# A nanobody against plasmid stabilization protein: reading an interface change by change

The target is a plasmid stabilization protein from Gammaproteobacteria. The binder is a nanobody, a single antibody domain of 122 residues that reaches its target mainly through three loops, CDR1, CDR2 and CDR3. Every structure here is a model, and every effect on binding is a computed interface score, not a laboratory measurement.

Target sequence: MQIRYEKKLLKDIKKLNNDKLKQKLKTIFELFETQNTMETIQNIKKLKSHENYYRLKISDYRLGFHYQNNIITIIRILHRKDIYKKFP

Starting nanobody sequence: QVQLQESGGGLVQAGGSLRLSCAASGSIDDIIGMGWYRQAPGKEREFVATINFLGRTKYADSVKGRFTISRDNAKNTVYLQMNSLKPEDTAVYYCAVALARLRAPLGDVYYWGQGTQVTVSS

Here is the predicted structure of the unmutated complex.
Amino acid sequence: MQIRYEKKLLKDIKKLNNDKLKQKLKTIFELFETQNTMETIQNIKKLKSHENYYRLKISDYRLGFHYQNNIITIIRILHRKDIYKKFP
Amino acid sequence: QVQLQESGGGLVQAGGSLRLSCAASGSIDDIIGMGWYRQAPGKEREFVATINFLGRTKYADSVKGRFTISRDNAKNTVYLQMNSLKPEDTAVYYCAVALARLRAPLGDVYYWGQGTQVTVSS
């Protein structure tokens, strides 16, 4: 799948002091790039309120993204307490 | 806007080594990847190597095992260590930078350096 990144994600990542989380993100983004479909990727939930918007669970964090036409756009990486309020 | 300054090119004998540098300045907070392309006379510009904001690297098959891309985040500088150089590596080497967008419907924005000449003599 083709992967893209939004500016807010870069800001979110700069605020993280968690090298283990950053390494997990690297692995997940590589997985997105190598897979032909999102359906083979675990821990993904679709947002009810917004078409084509998803979140992926990583510990206490949630990766917010959009998926359409085989393009994954990574938007946010937020604590689970913040994802509902700040994503999309 | 992003400004790119390449350096480190030159003349070297086959089997030798060079290290290219590219420093990015300006609106650099949105950089998602940096890399190198090259263009030999009479040929199209071709991909050499990239490194993304999380440290993932990619290489052209023709340079794998000989070239190493790395990045210094504090300096916003990407390096290309070129070892075991061959005459076929002779080209102008261009630094390239990809930036994230607020909305990315058509892809990333790219900026290019002016290029640095690498000449490998037999």

Residues are numbered sequentially along each chain, not by an antibody numbering scheme.

In the starting model, the nanobody sits on a surface of the target built from helices and strands, where greasy patches lie among many charges. From CDR1, Asp29 and Asp30 form salt bridges with the target's Lys14 and Lys7, while Ile32 rests against Tyr5 and Leu10. From CDR2, Phe53 covers Tyr5 and Ile13, Leu54 meets Lys26 and Phe29, and Arg56 and Lys58 both pair with Glu33. From CDR3, Ala100 nestles against Glu6, Lys7 and Leu10, and the backbones of Arg101, Ala104 and Pro105 hydrogen-bond to the target's Lys7 and Arg4.

Each variant below is built on the parent sequence, meaning the best design so far.

## Phe53Trp + Gly55Glu + Ala100Phe + Arg103Tyr

With these four changes, predicted affinity is much lower, and the parent sequence stays as it was. In the parent, Phe53 lies on the target's Tyr5 and Ile13, and Ala100 fits against Glu6, Lys7 and Leu10. Gly55 and Arg103 only graze Lys26 and Glu6. The variant gives no trustworthy placement, so its new contacts can't be read. One plausible problem is bulk, since Ala100Phe puts a large ring where a very small side chain sat. The four changes can't be separated.

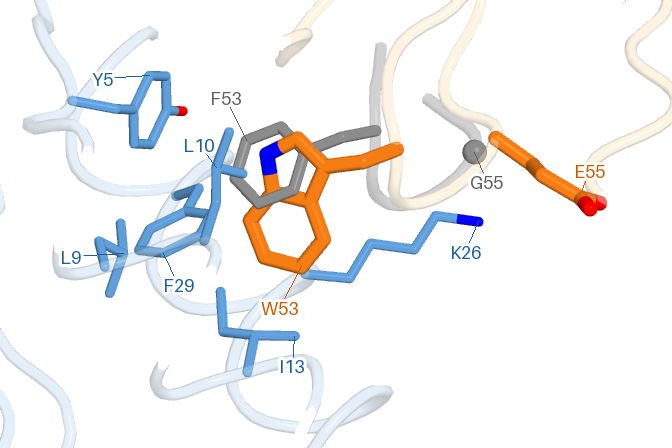
Close-up of Phe53Trp and Gly55Glu, with the old side chains in gray, the new ones in orange and target residues including Tyr5, Ile13, Lys26 and Phe29 in blue. These views use one predicted model apiece and draw its polar contacts as dashes; some don't hold up in repeat predictions, and the text doesn't count them.

## Leu102Met + Pro105Met

This pair of CDR3 changes leaves predicted affinity about the same, so neither is carried forward. Leu102 sits at the edge of the target's Glu6 and Lys7; Met102 lies more fully against Lys7. Pro105 loses its backbone hydrogen bond to Arg4 on becoming Met. Nearby, the binder's Arg101 gains a backbone hydrogen bond with Tyr5 but also crowds Arg4, another positive charge. Gains and losses may simply cancel.

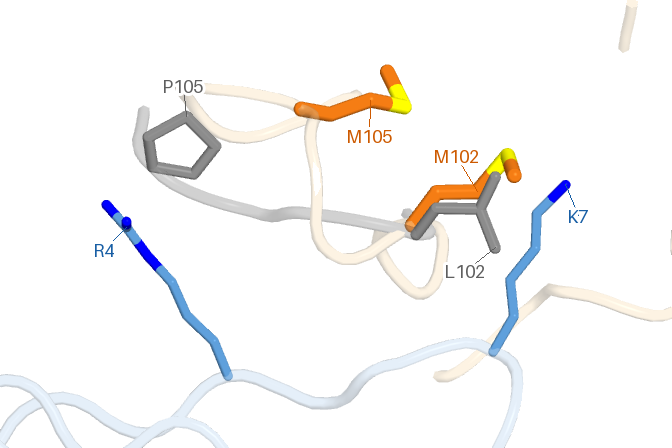
Close-up of Leu102Met and Pro105Met beside the target's Arg4 and Lys7.

## Asp30His + Phe53Ile

The variant is predicted to bind much more weakly, and the parent sequence is kept. Asp30 forms a salt bridge with the target's Lys7, and Phe53 covers Tyr5 and Ile13. Neither replacement can be located reliably in the model. Histidine is mostly neutral at ordinary pH, so the loss of a negative charge facing Lys7 probably hurts, though Phe53Ile may contribute as much.

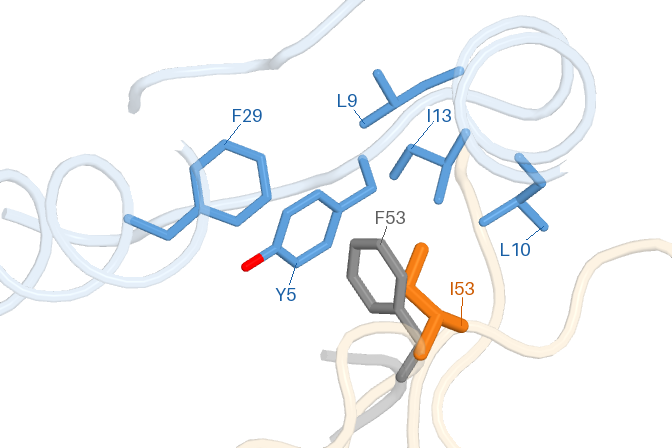
Close-up of Phe53Ile, with the target's Tyr5, Leu9, Leu10, Ile13 and Phe29.

## Asp29Tyr + Ile32Ala + Leu54Val + Leu102Trp

Together, these changes are predicted to weaken binding greatly, and none is retained. The parent uses Asp29 for a salt bridge with the target's Lys14, Ile32 against Tyr5 and Leu10, and Leu54 against Lys26 and Phe29. Leu102 is only marginally involved. The model no longer docks the binder dependably. Ile32Ala and Leu54Val both shrink greasy side chains, which likely leaves less apolar surface to bury, but the blame can't be divided among the four.

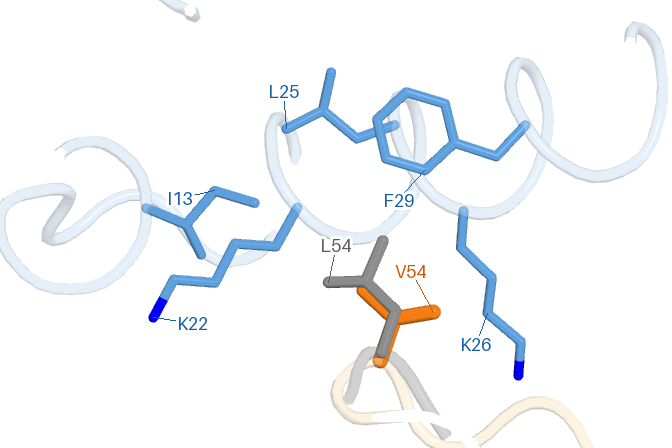
Close-up of Leu54Val, the variant laid onto the earlier design's pose, near the target's Ile13, Lys22, Leu25, Lys26 and Phe29.

## Phe53Val + Ala100Gln

Predicted affinity is much lower for this variant, so the parent sequence is unchanged. Phe53 supplies a broad aromatic face to the target's Tyr5 and Ile13, while Ala100 fits closely against Glu6, Lys7 and Leu10. With both replaced, the computed complex has no dependable arrangement. Valine is much smaller than phenylalanine and would probably cover less of the greasy patch, although Ala100Gln was tested alongside it.

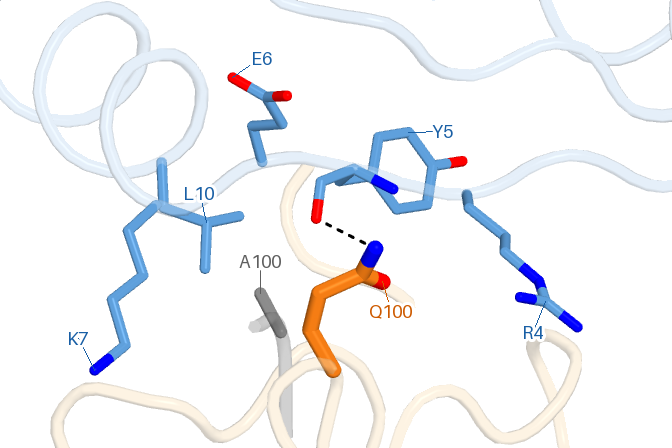
Close-up of Ala100Gln, with the target's Arg4, Tyr5, Glu6, Lys7 and Leu10.

## Arg56Glu + Ala100Lys

This variant is predicted to bind far more weakly, and the parent carries on. Arg56 lies along the target's Glu30 and forms a salt bridge with Glu33; Ala100 sits among Glu6, Lys7 and Leu10. The variant's own contacts are too uncertain to interpret. Arg56Glu would place a negative charge near two others, so repulsion is a reasonable suspicion. Ala100Lys can't be cleared of blame.

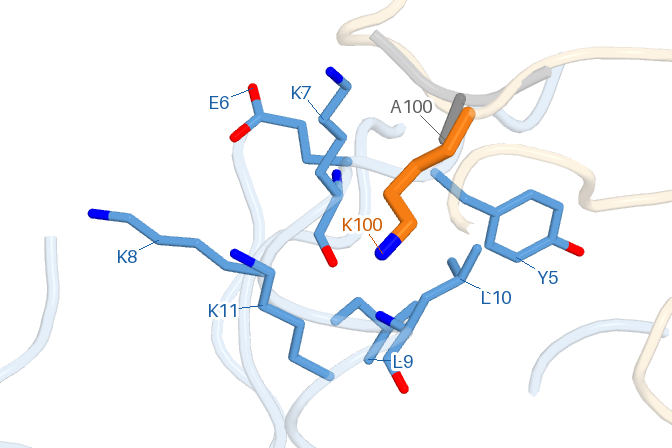
Close-up of Ala100Lys, the variant laid onto the earlier design's pose, near target residues including Tyr5, Glu6, Lys7 and Leu10.

## Asp29Met + Ile32Val + Arg56Leu + Pro105Leu

Predicted affinity drops sharply, and all four changes are set aside. In the parent, Asp29 and Arg56 form salt bridges with the target's Lys14 and Glu33, Ile32 meets Tyr5 and Leu10, and Pro105 offers a backbone hydrogen bond to Arg4. The variant's pose is unreliable. Exchanging two charged side chains for greasy ones probably costs favorable charge pairing, but this combination doesn't show which change matters most.

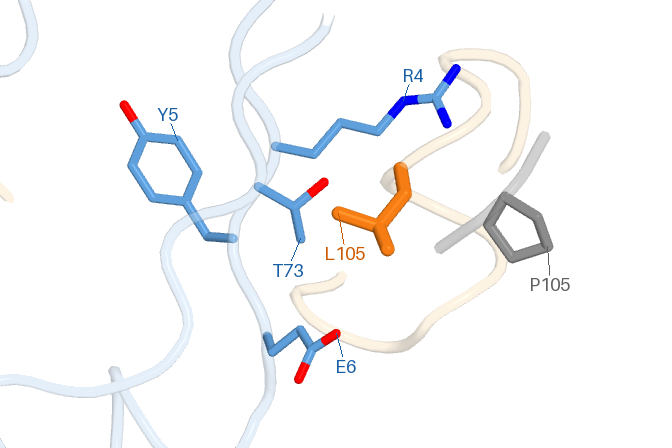
Close-up of Pro105Leu, the variant laid onto the earlier design's pose, near the target's Arg4, Tyr5, Glu6 and Thr73.

## Arg56Gly + Gly107Pro

These two changes are predicted to strengthen binding, and both enter the new parent sequence. That is surprising at first: Gly56 gives up the salt bridge with the target's Glu33 and only skims Lys26 and Glu30. Residue 107 stays at the margin of Arg4 throughout. Elsewhere, Leu54 now reaches Ile13 and the backbone of Leu106 hydrogen-bonds to Arg4, while Ala100 loses its contact with Glu6. The added apolar contact at Ile13 may help offset the lost charge pair, but the contacts don't fully explain the gain or assign it to either change.

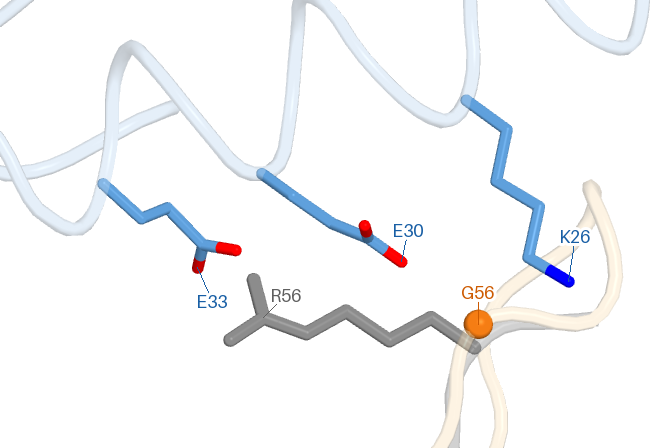
Close-up of Arg56Gly beside the target's Lys26, Glu30 and Glu33.

## Phe53Leu + Ala104Ser

Against the new parent, this variant is predicted to bind much more weakly; neither change is kept. Phe53 now covers the target's Tyr5, Leu10 and Ile13. Ala104 rests against Thr73 while its backbone hydrogen-bonds to Glu6. No reliable pose emerges once both are replaced. Leucine is greasy but lacks the flat aromatic ring, which may matter over this patch, though Ala104Ser could also contribute.

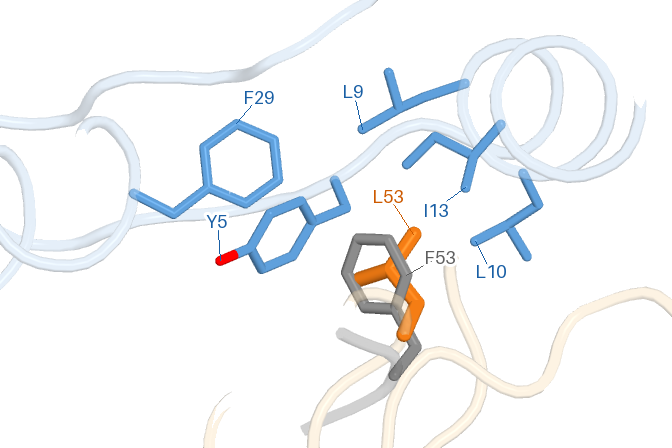
Close-up of Phe53Leu, with the target's Tyr5, Leu9, Leu10, Ile13 and Phe29.

## Phe53Leu + Gly55Leu + Pro105Trp + Pro107Asp

The model predicts a large loss of affinity, leaving the parent sequence in place. Phe53 spans the target's Tyr5, Leu10 and Ile13, and the backbone of Pro105 hydrogen-bonds to Arg4. Gly55 and Pro107 are peripheral, near Lys26 and Arg4. The new side chains have no dependable positions. Losing the ring at 53 is again a possible cause, but three other changes accompany it.

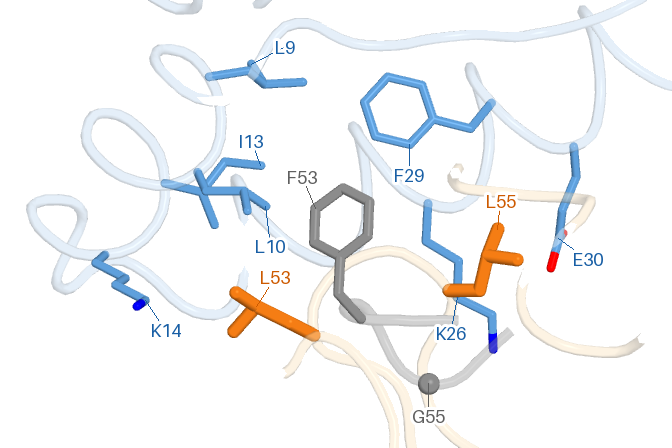
Close-up of Phe53Leu and Gly55Leu near target residues including Leu10, Ile13, Lys26, Phe29 and Glu30.

## Gly55His + Gly56Tyr

Predicted affinity is lower here, plainly but not drastically, and the parent is retained. His55 remains on the fringe of the target's Lys26, just as Gly55 was. Tyr56 does more than Gly56, lying against both Lys26 and Glu30. More contact therefore accompanies weaker predicted binding, and the listed contacts don't say why.

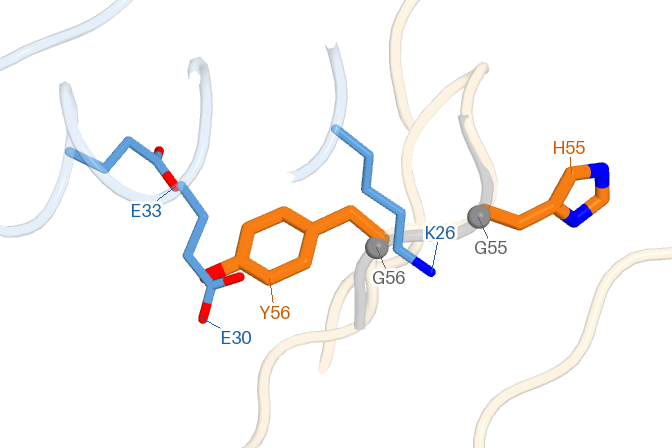
Close-up of Gly56Tyr and Gly55His beside the target's Lys26, Glu30 and Glu33.

## Phe53Ile + Leu102Pro

This pair is predicted to weaken binding, a plain loss, so the parent sequence stands. Phe53 covers the target's Tyr5, Leu10 and Ile13; Ile53 loses Tyr5 and merely brushes the other two. Leu102 lies against Lys7, whereas Pro102 has only slight contact with Glu6 and Lys7. The backbone hydrogen bond from Pro105 to Arg4 also disappears. The smaller, non-aromatic side chain at 53 probably covers the patch less well, with Leu102Pro a possible second cause.

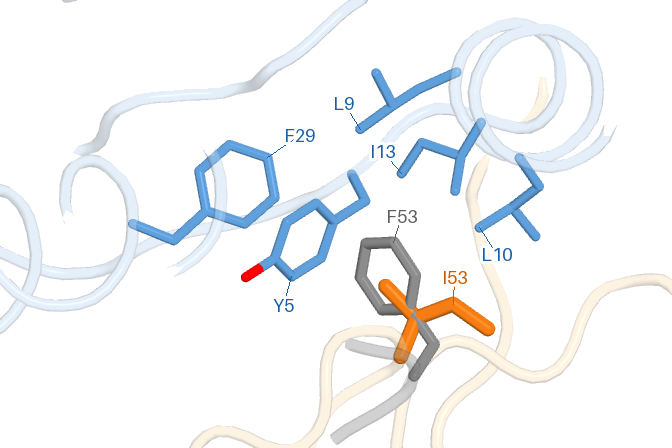
Close-up of Phe53Ile, with the target's Tyr5, Leu9, Leu10, Ile13 and Phe29.

## Ile32Met + Gly55Phe

The variant is predicted to bind far more weakly than the parent, which remains unchanged. Ile32 rests against the target's Tyr5 and Leu10, while Gly55 is only near Lys26. The modelled complex can't be placed with any assurance. Methionine is greasy too, but longer and more flexible than isoleucine, so it may fit this spot less neatly. Gly55Phe clouds that reading.

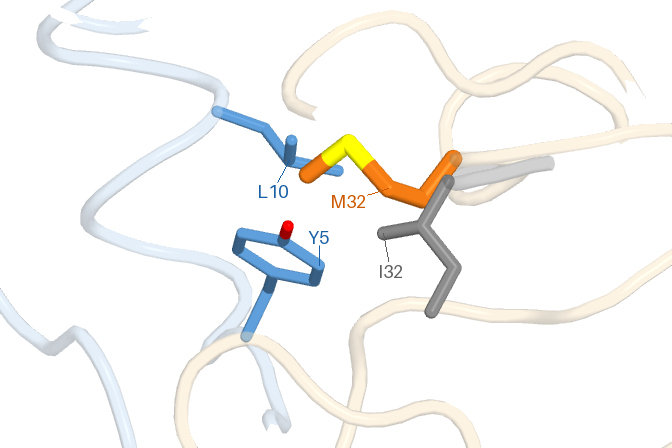
Close-up of Ile32Met, the variant laid onto the earlier design's pose, beside the target's Tyr5 and Leu10.

## Gly56Ser + Ala98Glu + Leu102Asp + Ala104Val

This set is predicted to bind more tightly, and all four changes join the parent sequence. Ser56 rests on the target's Glu30 and hydrogen-bonds to it, where Gly56 had only slight contact. Asp102 keeps Leu102's place against Lys7, and its opposite charge plausibly suits that lysine better. Residue 98 has no lasting target contact before or after. Val104 loses Ala104's contacts with Glu6 and Thr73, and Pro105 loses its backbone bond to Arg4. Meanwhile, Asp29 regains a salt bridge with Lys14 and Ala100 meets Glu6 again. The gain belongs to the set, not to any one member.

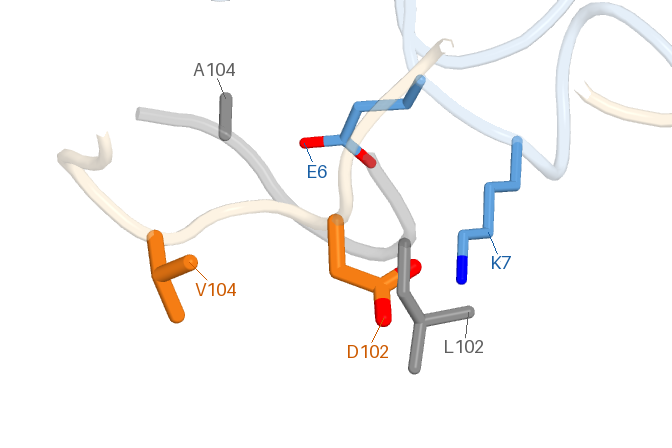
Close-up of Ala104Val and Leu102Asp near the target's Glu6 and Lys7, the old binder laid onto the new pose.

## Ile32Leu + Leu54Glu

Predicted affinity is much lower, and both changes are dropped. Ile32 meets the target's Tyr5 and Leu10, and Leu54 now sits among Leu25, Lys26 and Phe29. The model finds no convincing pose for the variant. Leu54Glu brings a charge to a largely greasy spot, a likely penalty even with Lys26 nearby. Ile32Leu is a subtler change of shape whose share can't be judged.

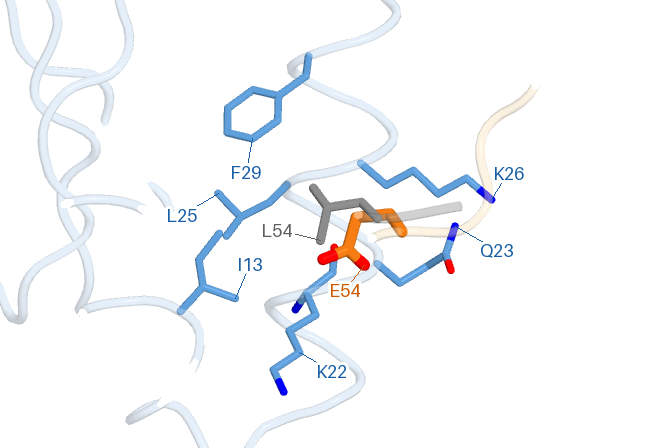
Close-up of Leu54Glu, the variant laid onto the earlier design's pose, near target residues including Ile13, Leu25, Lys26 and Phe29.

## Gly55Tyr + Pro105Gly

With this pair, predicted affinity is higher, and both changes are carried into the parent sequence. Their direct contacts hardly differ: Tyr55, like Gly55, stays at the edge of the target's Lys26, and residue 105 has no lasting contact either way. The visible gains lie next door, where Ser56 now rests on Lys26 and the backbone of Val104 hydrogen-bonds to Glu6. Those may contribute, but the contacts don't show how the changes produce them.

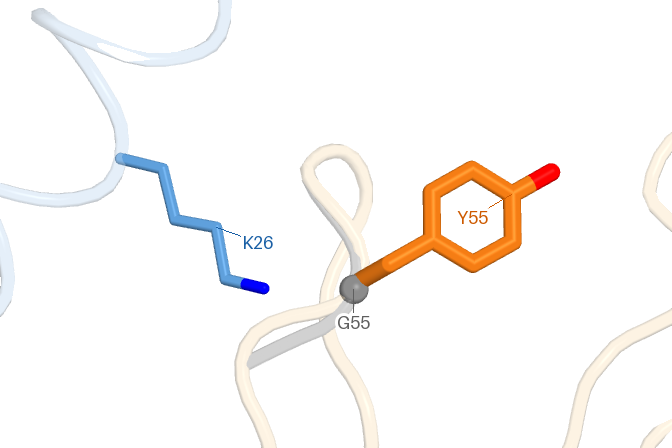
Close-up of Gly55Tyr beside the target's Lys26.

## Ile31Phe + Leu54Pro

This variant is predicted to bind much more weakly, so the parent is kept. Ile31 had only slight contact with the target's Leu10, and Phe31 has none that lasts. Pro54 keeps Lys26 and Phe29 but loses Leu25. Phe53 gains Phe29, yet Asp30 loses its salt bridge with Lys7, and Ser56 loses both Lys26 and its hydrogen bond to Glu30. The lost polar and charged contacts probably outweigh the single aromatic gain, whichever change causes them.

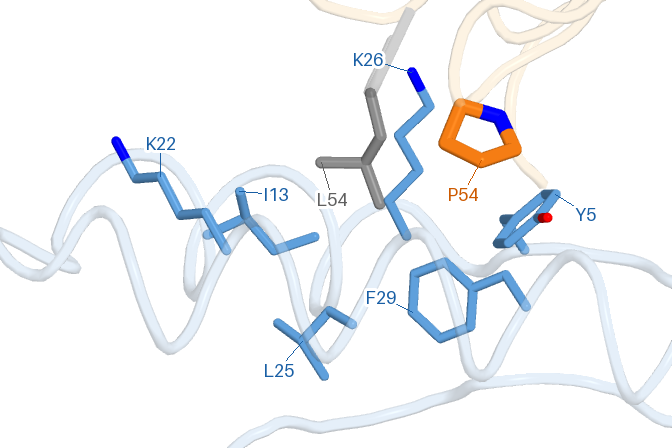
Close-up of Leu54Pro, with target residues including Tyr5, Ile13, Leu25, Lys26 and Phe29.

## Asp29Glu + Phe53Thr

A large drop in predicted affinity follows, and the parent sequence is untouched. Glu29 behaves much as Asp29 did, staying on the fringe of the target's Leu10 and Lys14. The striking difference is at 53: Phe53 covers Tyr5, Leu9, Leu10 and Ile13, whereas Thr53 only grazes Leu10. A new contact between Ala100 and Tyr5 doesn't make up for it. Threonine is small and partly polar, so poor coverage of the greasy patch is the likeliest explanation.

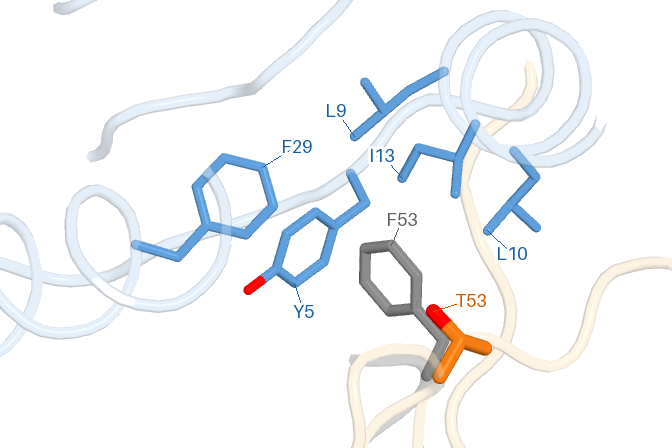
Close-up of Phe53Thr, with the target's Tyr5, Leu9, Leu10, Ile13 and Phe29.

## Ala100Lys + Val104Thr

This variant is predicted to weaken binding greatly, and neither change is adopted. The side chain of Lys100 hydrogen-bonds to the backbone of the target's Tyr5 and touches Glu6 and Lys7, but Ala100's contact with Leu10 is gone. Val104 had settled against His66, Thr73 and Ile75, with a backbone hydrogen bond to Glu6; Thr104 keeps none of this. Ile32 also loses Leu10, and Arg101 moves off Arg4. Replacing greasy valine with a more polar side chain probably costs apolar contact, though Ala100Lys may share the blame.

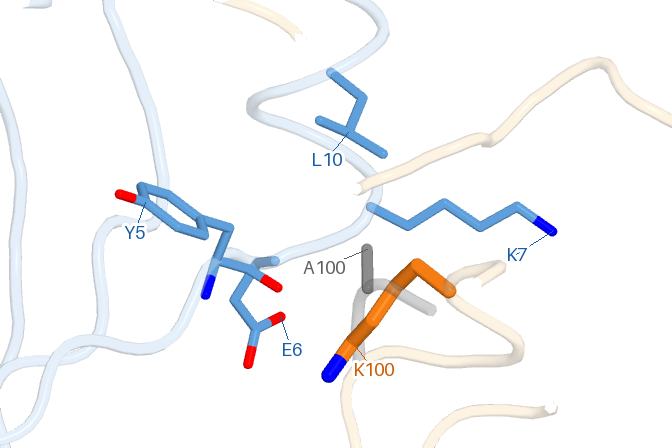
Close-up of Ala100Lys beside the target's Tyr5, Glu6, Lys7 and Leu10.

## The final design

The best design overall is the parent sequence formed with Gly55Tyr + Pro105Gly. Relative to the start, it carries Gly55Tyr, Arg56Ser, Ala98Glu, Leu102Asp, Ala104Val, Pro105Gly and Gly107Pro, and it is predicted to bind much more tightly. Its model also shows salt bridges from Asp102 to the target's Lys7 and from Asp108 to Arg4.

Final nanobody sequence: QVQLQESGGGLVQAGGSLRLSCAASGSIDDIIGMGWYRQAPGKEREFVATINFLYSTKYADSVKGRFTISRDNAKNTVYLQMNSLKPEDTAVYYCAVELARDRVGLPDVYYWGQGTQVTVSS

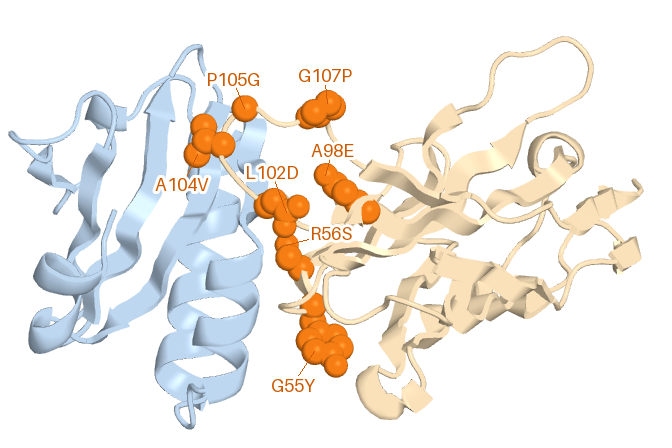
The whole final complex, target in pale blue and binder in pale orange, with side chains that differ from the start shown as orange spheres.

## What this target wants from a binder

The predictions favor a greasy center ringed by well-matched charges. At 53, they favor phenylalanine over the target's Tyr5, Leu9, Leu10 and Ile13: Trp, Ile, Val, Leu and Thr all did worse, though always with other changes. Ile32, facing Tyr5 and Leu10, and Leu54, facing Leu25, Lys26 and Phe29, also look best left alone, with the same caveat. Position 100 seems to want something as small as alanine, since Phe, Gln and Lys all came with large losses.

Around that center, the target's lysines and arginine favor acidic partners: Asp30 and Asp102 for Lys7, and Asp108 for Arg4. Asp108 was never varied, nor was Lys58, which pairs with Glu33. Position 56 needs no large or charged side chain; serine, touching Lys26 and Glu30, is in the best design, while Glu, Leu and Tyr appeared in weaker variants. At 104, valine suits the pocket of His66, Thr73 and Ile75 in the final model, whereas the polar Ser and Thr came with losses.

Some gains remain unexplained, notably those involving positions 55, 105 and 107, where direct contacts are slight. What the predictions advise against is trimming the greasy center, crowding position 100, or putting a negative charge beside Glu30 and Glu33.